# A nanobody against a RelE/ParE family toxin

A tyrosine, with its broad aromatic ring and polar tip, is the landmark of this site. It sits on a strand of the target, a bacterial RelE/ParE family toxin from a type II toxin-antitoxin system. The binder is a nanobody with three variable loops, CDR1, CDR2 and CDR3.

Target sequence: MVFIETSVFTRQIIELLDDDEYQALQTELMINPAKGDLIKEGGGIRKVRCAAKGKGKSGGIRVIYYWLCEDGQILMLLAYPKSAQDNLTDQQTAVLRNLVKDLSHHGSHLVR

Starting nanobody: EVQLVESGGGLVQAGGSLRLSCVASGIDISNATIAWYRQPPGNERDWVATINPEKIKYADSVKGRFTVSRDNAKNTLYLQMNSLEPEDTATYYCWDILLSIWGQGTLVTVSS

Predicted starting complex, target first:
Amino acid sequence: MVFIETSVFTRQIIELLDDDEYQALQTELMINPAKGDLIKEGGGIRKVRCAAKGKGKSGGIRVIYYWLCEDGQILMLLAYPKSAQDNLTDQQTAVLRNLVKDLSHHGSHLVR
Amino acid sequence: EVQLVESGGGLVQAGGSLRLSCVASGIDISNATIAWYRQPPGNERDWVATINPEKIKYADSVKGRFTVSRDNAKNTLYLQMNSLEPEDTATYYCWDILLSIWGQGTLVTVSS
């Protein structure tokens, strides 16, 4: 399983989860890449909920990702705290849908 | 080149009011999701409020005292802070979820 992170995701996840929490999320997605809910009109992007112990009552986060194919690529697109926003807006969904569409056209460069 | 620039901070007595501005460039705030955060001296950033095209959400600690609004013609968000308390002393930031970029912040000091 190869995890490919956007630069935005990398900046966000460092602030939101410690290393053990992020490793646990990656393990869950390796076991079940379809765990996250499909986002309506998202072109295949998914939202998964993840707990972050360091934030107490507002410690939940949302991770947006795309399961590129069953042979083991996951694009980690966006992460944000639940307190700031639960669901993507239609505009945010459209931006991420287009990003995934562009990356999928270049799928061979995503293999590590 | 997206920028968020906060202004309007200053020194105010407890019970007073202050209005902060967040001027955006490079994005259209009418469609953006922007959050207000604050960082008290020596502490981590705390979520204050989020505005997107659909709704506005507030942290429990500021509900009824703080109001977020926007002026689409000026591409500017406002944070109206009323009934200020010493615990509201912090550097206030606006933050865009998709870009994960912070402004420079504006300092608010509430004296007793």

Every structure and every change in binding described here is a computed prediction, not a measurement. Numbering runs sequentially along each chain rather than following an antibody scheme, and mutated positions always belong to the binder. Each design is compared with the parent sequence, the best so far, and replaces it only by improving on it.

## The CDR2 and CDR3 loops

We begin in CDR2, with N to R at position 52 and K to Q at position 57. The starting nanobody has no reliable placement on the target, so neither old residue has known contacts. Introducing the pair decreases predicted affinity. The variant cannot be placed either, leaving no structural explanation.

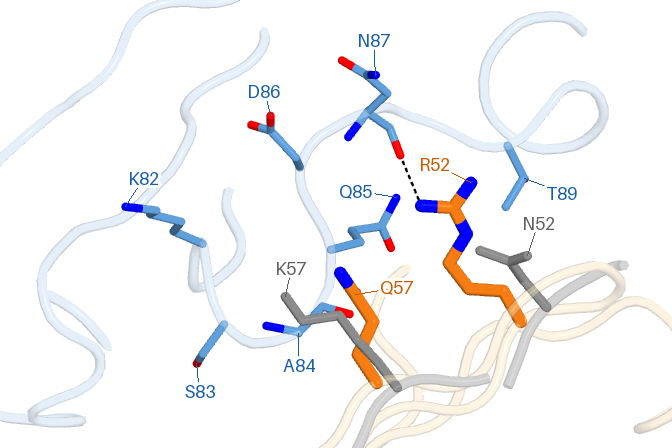
N to R at 52 and K to Q at 57 near target K82 to N87 and T89, with old side chains gray, new ones orange and target residues blue. Throughout, dashed lines are the polar contacts of just the one model drawn; the text goes by what most predictions agree on, which may be fewer bonds.

The next design has S to T at position 100, in CDR3, where the serine likewise has no assignable partner. The added methyl group seems to diminish predicted affinity. The binding mode remains uncertain, so the cause does too.

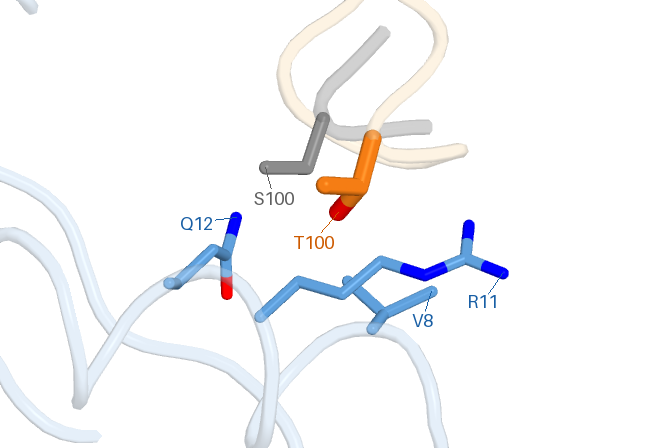
S to T at 100 near target V8, R11 and Q12.

Also in CDR3 is I to L at position 97, another residue with unknown contacts. With this mutation applied, predicted binding is greatly enhanced, and the design becomes the parent sequence. A well-defined complex appears: L97 packs against target L78, Y80 (our landmark) and Q85, while its backbone hydrogen-bonds to target Q12. Leucine and isoleucine are isomers, so shape is the likely explanation. Leucine branches one carbon farther from the backbone, which may let it settle against the strand.

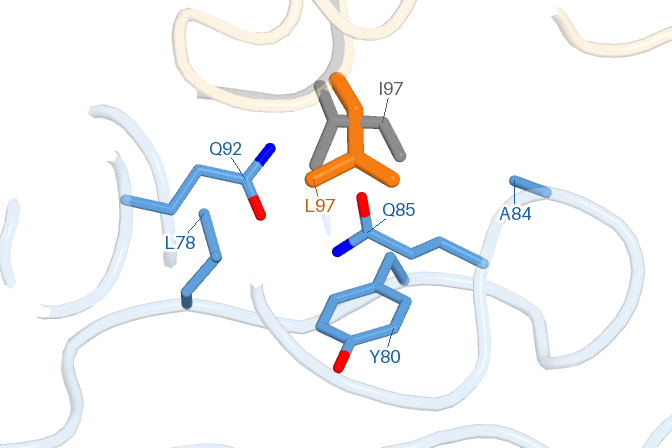
I to L at 97 among target L78, Y80, A84, Q85 and Q92.

## Around target L78, Y80 and Q85

Now L to I at position 97 is combined with S to K at position 100, where the serine rests against target Q12. It would seem that the pair leaves predicted affinity far lower. The complex loses its definition. Restoring isoleucine could account for that alone, so we learn little about lysine.

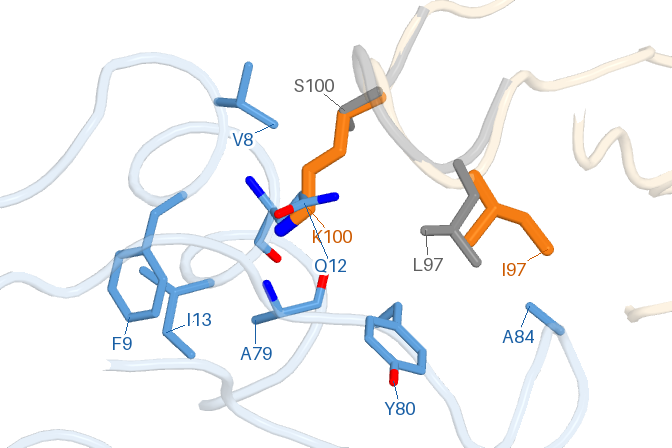
L to I at 97 and S to K at 100, overlaid on the parent's pose, near target V8, Q12, Y80 and A84.

Consider T to Y at position 50, in CDR2, with L to T at position 97. Binder T50 touches target A84 and hydrogen-bonds to its backbone, while L97 lies against the strand. Predicted affinity falls sharply, and no dependable arrangement remains. Tyrosine may crowd a close backbone contact, and threonine branches early like isoleucine. Either could be responsible.

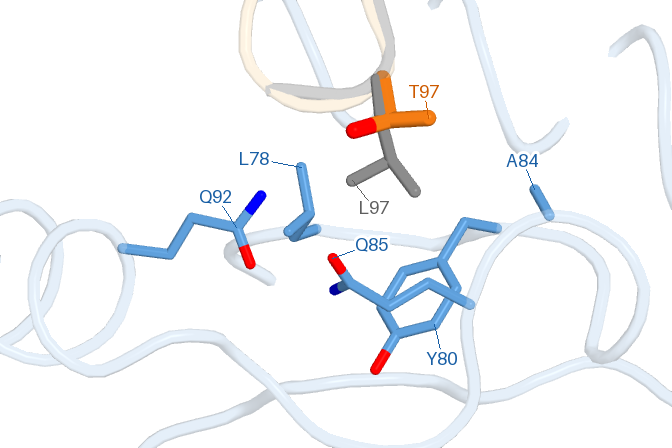
L to T at 97, overlaid on the parent's pose, among target L78, Y80, A84, Q85 and Q92.

Another design pairs N to I at position 52 with L to M at position 97. Binder N52 only grazes target Q85 and T89, whereas L97 packs on target L78, Y80 and Q85. Introducing both greatly decreases predicted affinity, and the binder's position becomes uncertain. Methionine is hydrophobic but unbranched, so oiliness may not suffice at 97, although the lost amide at 52 could also matter.

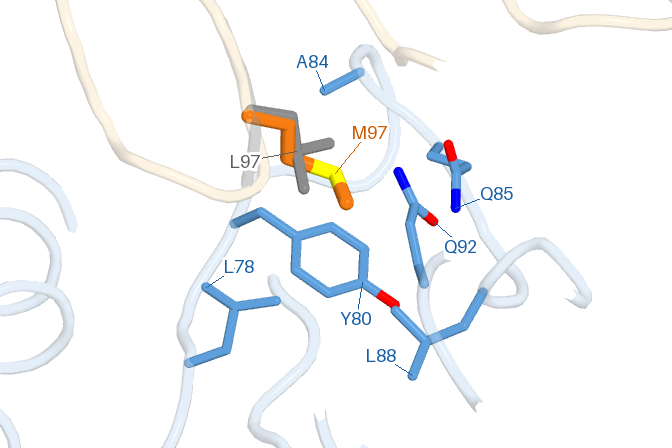
L to M at 97 among target L78, Y80, A84, Q85, L88 and Q92.

Next come L to N at position 97 and L to M at position 98. Beside L97's patch, binder L98 packs against target L78, Q92 and V95. The combination seems to diminish predicted affinity severely, with no credible complex. Asparagine resembles leucine in outline, but burying its polar amide against a leucine and an aromatic ring is probably costly. The methionine's share cannot be separated here.

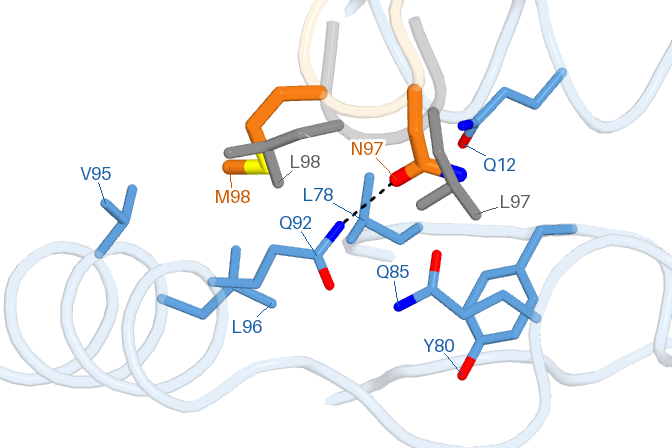
L to N at 97 and L to M at 98 near target Q12, L78, Y80, Q85, Q92 and V95.

K to S at position 57 accompanies L to S at position 97. Binder K57 brushes target K82 and S83, far more lightly than L97 meets the strand. With both applied, predicted binding is greatly reduced. The docking is again unresolved, plausibly because a small, polar serine cannot cover the surface that L97 covers.

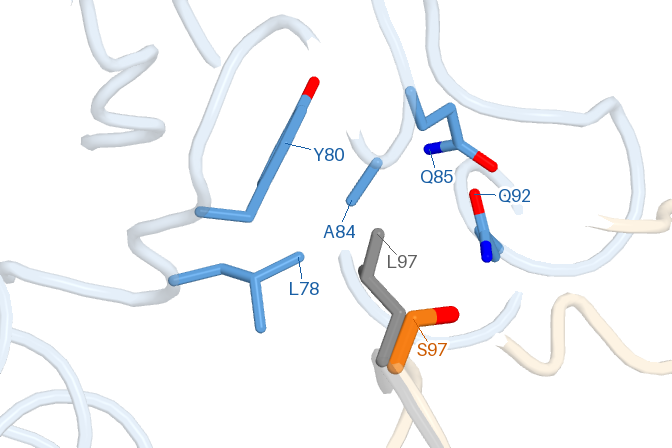
L to S at 97, overlaid on the parent's pose, among target L78, Y80, A84, Q85 and Q92.

## Along CDR3

A single mutation, L to Y at position 98, replaces the side chain lying against target L78, Q92 and V95. It would seem that tyrosine leaves predicted affinity much lower. No clear binding mode survives. This space between the target's strand and helix probably cannot accommodate a rigid ring with a polar tip.

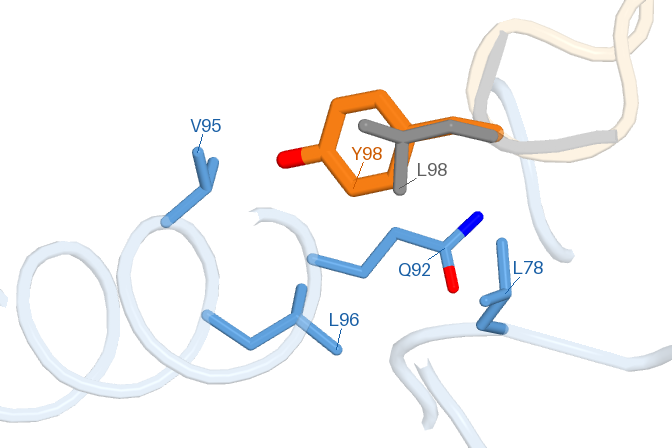
L to Y at 98 near target L78, Q92, V95 and L96.

One step along is L to S at position 99, where the leucine's backbone hydrogen-bonds to target R11. Predicted affinity stays about level, and the parent sequence is retained. Serine makes the same bond. Because the contact uses the main chain, the leucine side chain appears dispensable.

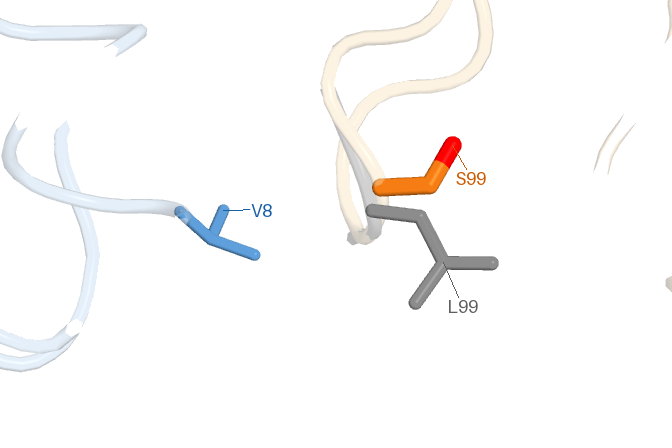
L to S at 99 near target V8.

W to N at position 95 replaces a ring that lightly touches target Q12, Y80, P81 and A84. Introducing it greatly decreases predicted affinity. N95 keeps no steady contact, although binder R45 gains a salt bridge to target E15 and binder S100 gains a backbone hydrogen bond to target R11. These additions evidently do not compensate. The tryptophan may fill space or support CDR3 more than its light contacts suggest.

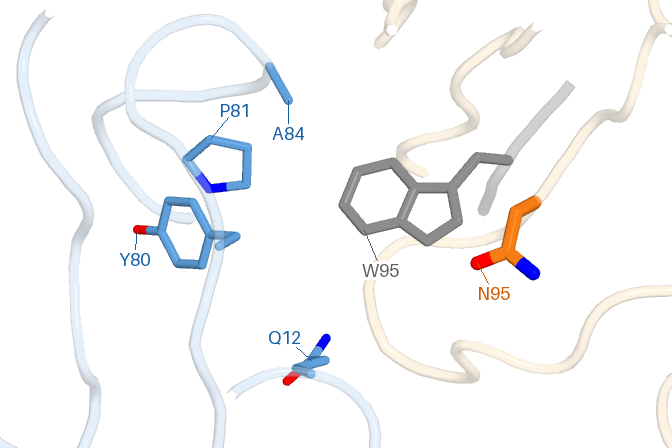
W to N at 95 near target Q12, Y80, P81 and A84.

We then combine L to M at position 98 with L to T at position 99. The first leucine packs on target L78, Q92 and V95, and the second bonds to target R11 through its backbone. The pair seems to enhance predicted affinity, and both mutations enter the parent sequence. The partners are unchanged, so contacts do not explain the gain. Flexible methionine may fit more snugly, or threonine may suit the loop better. That M98 is accepted here points to N97 as the problem in their earlier pairing.

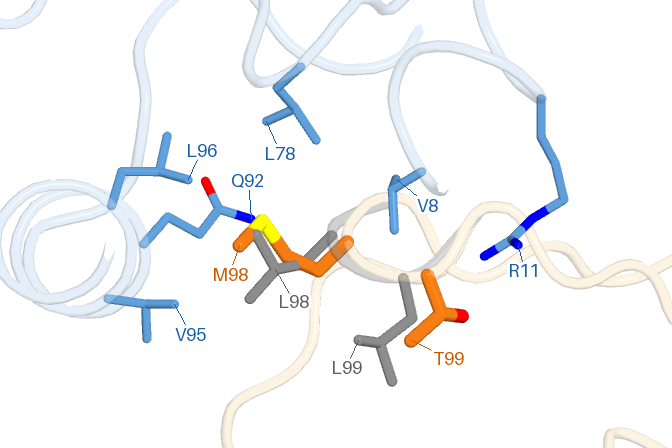
L to M at 98 and L to T at 99 near target V8, R11, L78, Q92, V95 and L96.

## Across the three loops

N to I at position 31, in CDR1, comes with K to E at position 55, in CDR2. Binder N31 packs against and hydrogen-bonds to target Q91, while K55 has no steady partner. With both applied, predicted binding is enhanced, and this becomes the parent sequence. I31 keeps the packing without the hydrogen bond, and E55 still has no lasting contact, but neighboring binder E54 gains a hydrogen bond to the backbone of target D90. A small adjustment of CDR2 or better packing at 31 could explain the gain; neither mutation is tested alone.

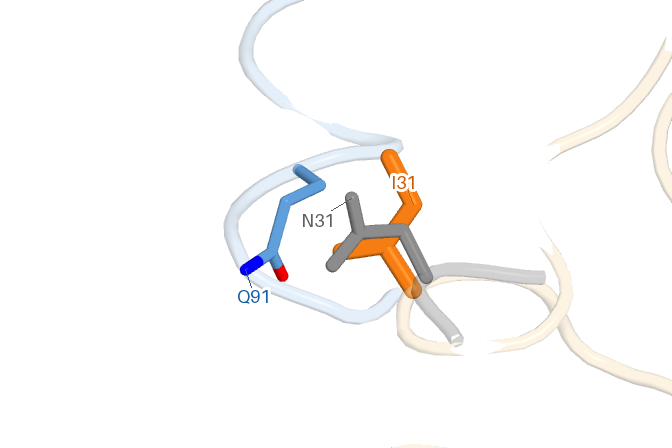
N to I at 31 beside target Q91.

Back in CDR3, L to W at position 97 joins T to Y at position 99. These replace the residue packed on target L78, Y80 and Q85 and the one whose backbone bonds to target R11. It would seem that the two rings leave predicted affinity far lower. The binder has no settled placement. Tryptophan probably overfills the space at 97, though tyrosine may contribute.

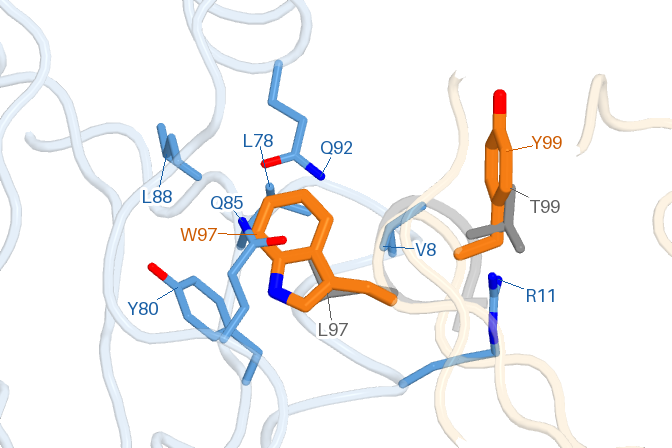
L to W at 97 and T to Y at 99 near target V8, R11, L78, Y80, Q85 and Q92.

In CDR2, we take N to M at position 52 with K to R at position 57. In the current parent sequence, N52 hydrogen-bonds to target Q85 and packs on target T89, while K57 hydrogen-bonds to the backbone of target K82 and S83. Predicted affinity drops steeply. R57 preserves the lysine's bonds, but M52 only packs against Q85 and T89, and binder E54 loses its contacts with target T89 and D90. This suggests that the asparagine's amide helps seat the loop, although an effect of arginine is not excluded.

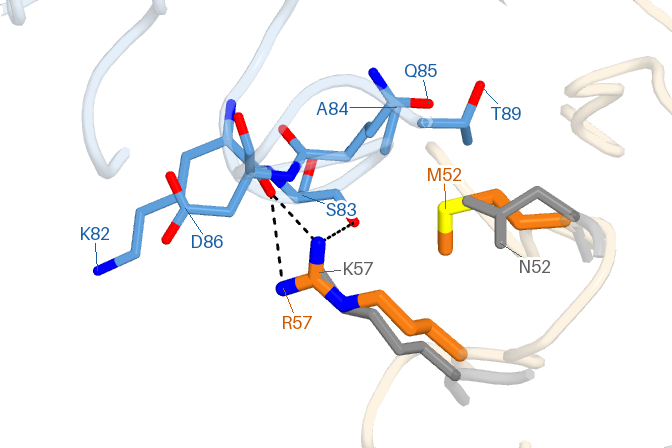
N to M at 52 and K to R at 57 near target K82 to D86 and T89.

P to I at position 53 is paired with L to W at position 97. The proline just skims target T89, and the leucine lies against the strand. Introducing these mutations greatly decreases predicted affinity, leaving no trustworthy complex. Tryptophan at 97 is shared with an earlier loss, making it the likelier cause, but removing proline may also loosen CDR2.

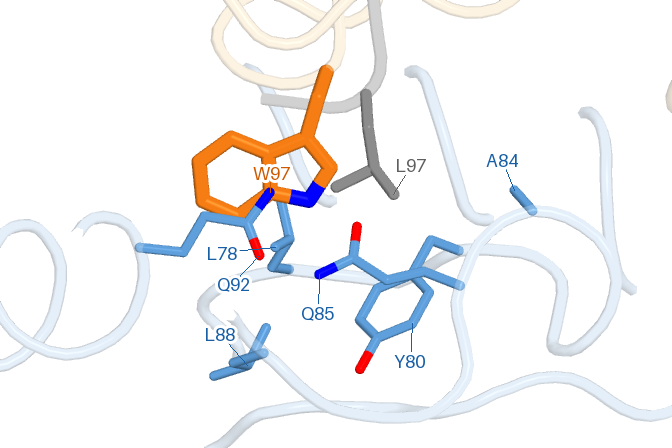
L to W at 97 among target L78, Y80, A84, Q85, L88 and Q92.

Now take E to D at position 54 and S to R at position 100. Binder E54 packs on target T89 and bonds to the backbone of target D90, despite their like charges; S100 touches target Q12. The pair seems to diminish predicted affinity markedly, and the contacts become indeterminate. Aspartate may be too short to reach the backbone, or arginine may crowd the helix and repel target R11.

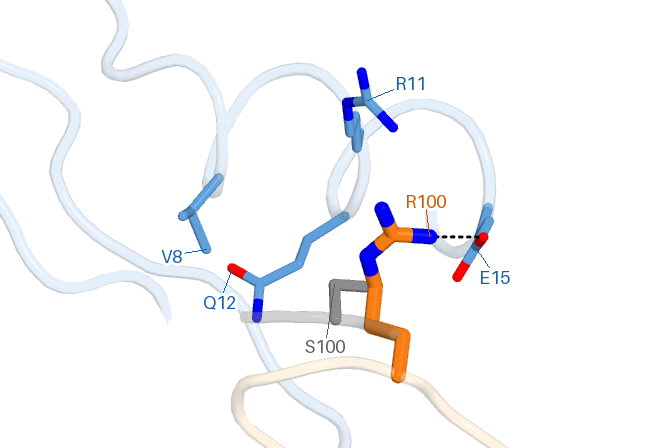
S to R at 100 near target V8, R11, Q12 and E15.

M to R at position 98 and T to W at position 99 alter the packing on target L78, Q92 and V95 and the residue bonded to target R11. With both applied, predicted binding is greatly reduced. W99 keeps the backbone bond, but R98 makes only glancing contact with target V8, L78 and V95. A charged side chain probably suits this largely hydrophobic patch poorly, though the tryptophan's bulk may also count.

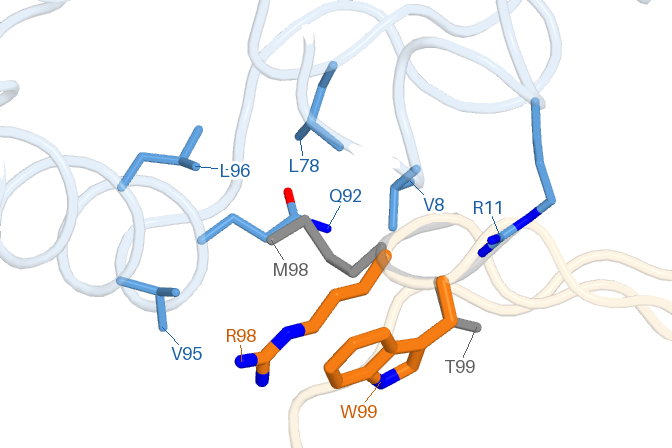
M to R at 98 and T to W at 99 near target V8, R11, L78, Q92, V95 and L96.

## The whole interface

The best design carries N to I at position 31, K to E at position 55, I to L at position 97, L to M at position 98 and L to T at position 99. It has a confidently modelled interface and far better predicted binding than the starting nanobody.

Final nanobody: EVQLVESGGGLVQAGGSLRLSCVASGIDISIATIAWYRQPPGNERDWVATINPEEIKYADSVKGRFTVSRDNAKNTLYLQMNSLEPEDTATYYCWDLMTSIWGQGTLVTVSS

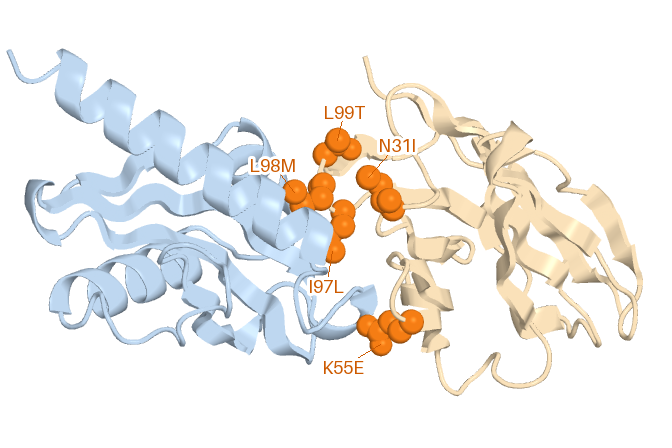
The final complex, with the target pale blue, the binder pale orange and side chains that differ from the start as orange spheres.

The predictions favor a hydrophobic CDR3 anchor of the right shape. Leucine at binder position 97 meets target L78, Y80 and Q85, and every design with another residue there fares much worse, though only isoleucine is compared in isolation. Position 98 suits methionine or leucine against target L78, Q92 and V95, and position 95 favors keeping tryptophan. Position 99 reaches target R11 through its backbone and accepts threonine, serine or leucine.

Around this anchor, the favored design uses polar side chains: binder T33 bonds to target Q85 and Q92, binder N52 to target Q85, and binder T50, E54 and K57 to the target's backbone. Binder I31 packs on target Q91, and framework W47 on target S83, though W47 and T33 are never varied.

The predictions argue against early-branching, polar or oversized residues at 97, tyrosine at 98 and asparagine at 95. More tentatively, since the evidence comes from paired mutations, they discourage positive charge at 98 or 100 and the loss of CDR2's hydrogen-bonding side chains.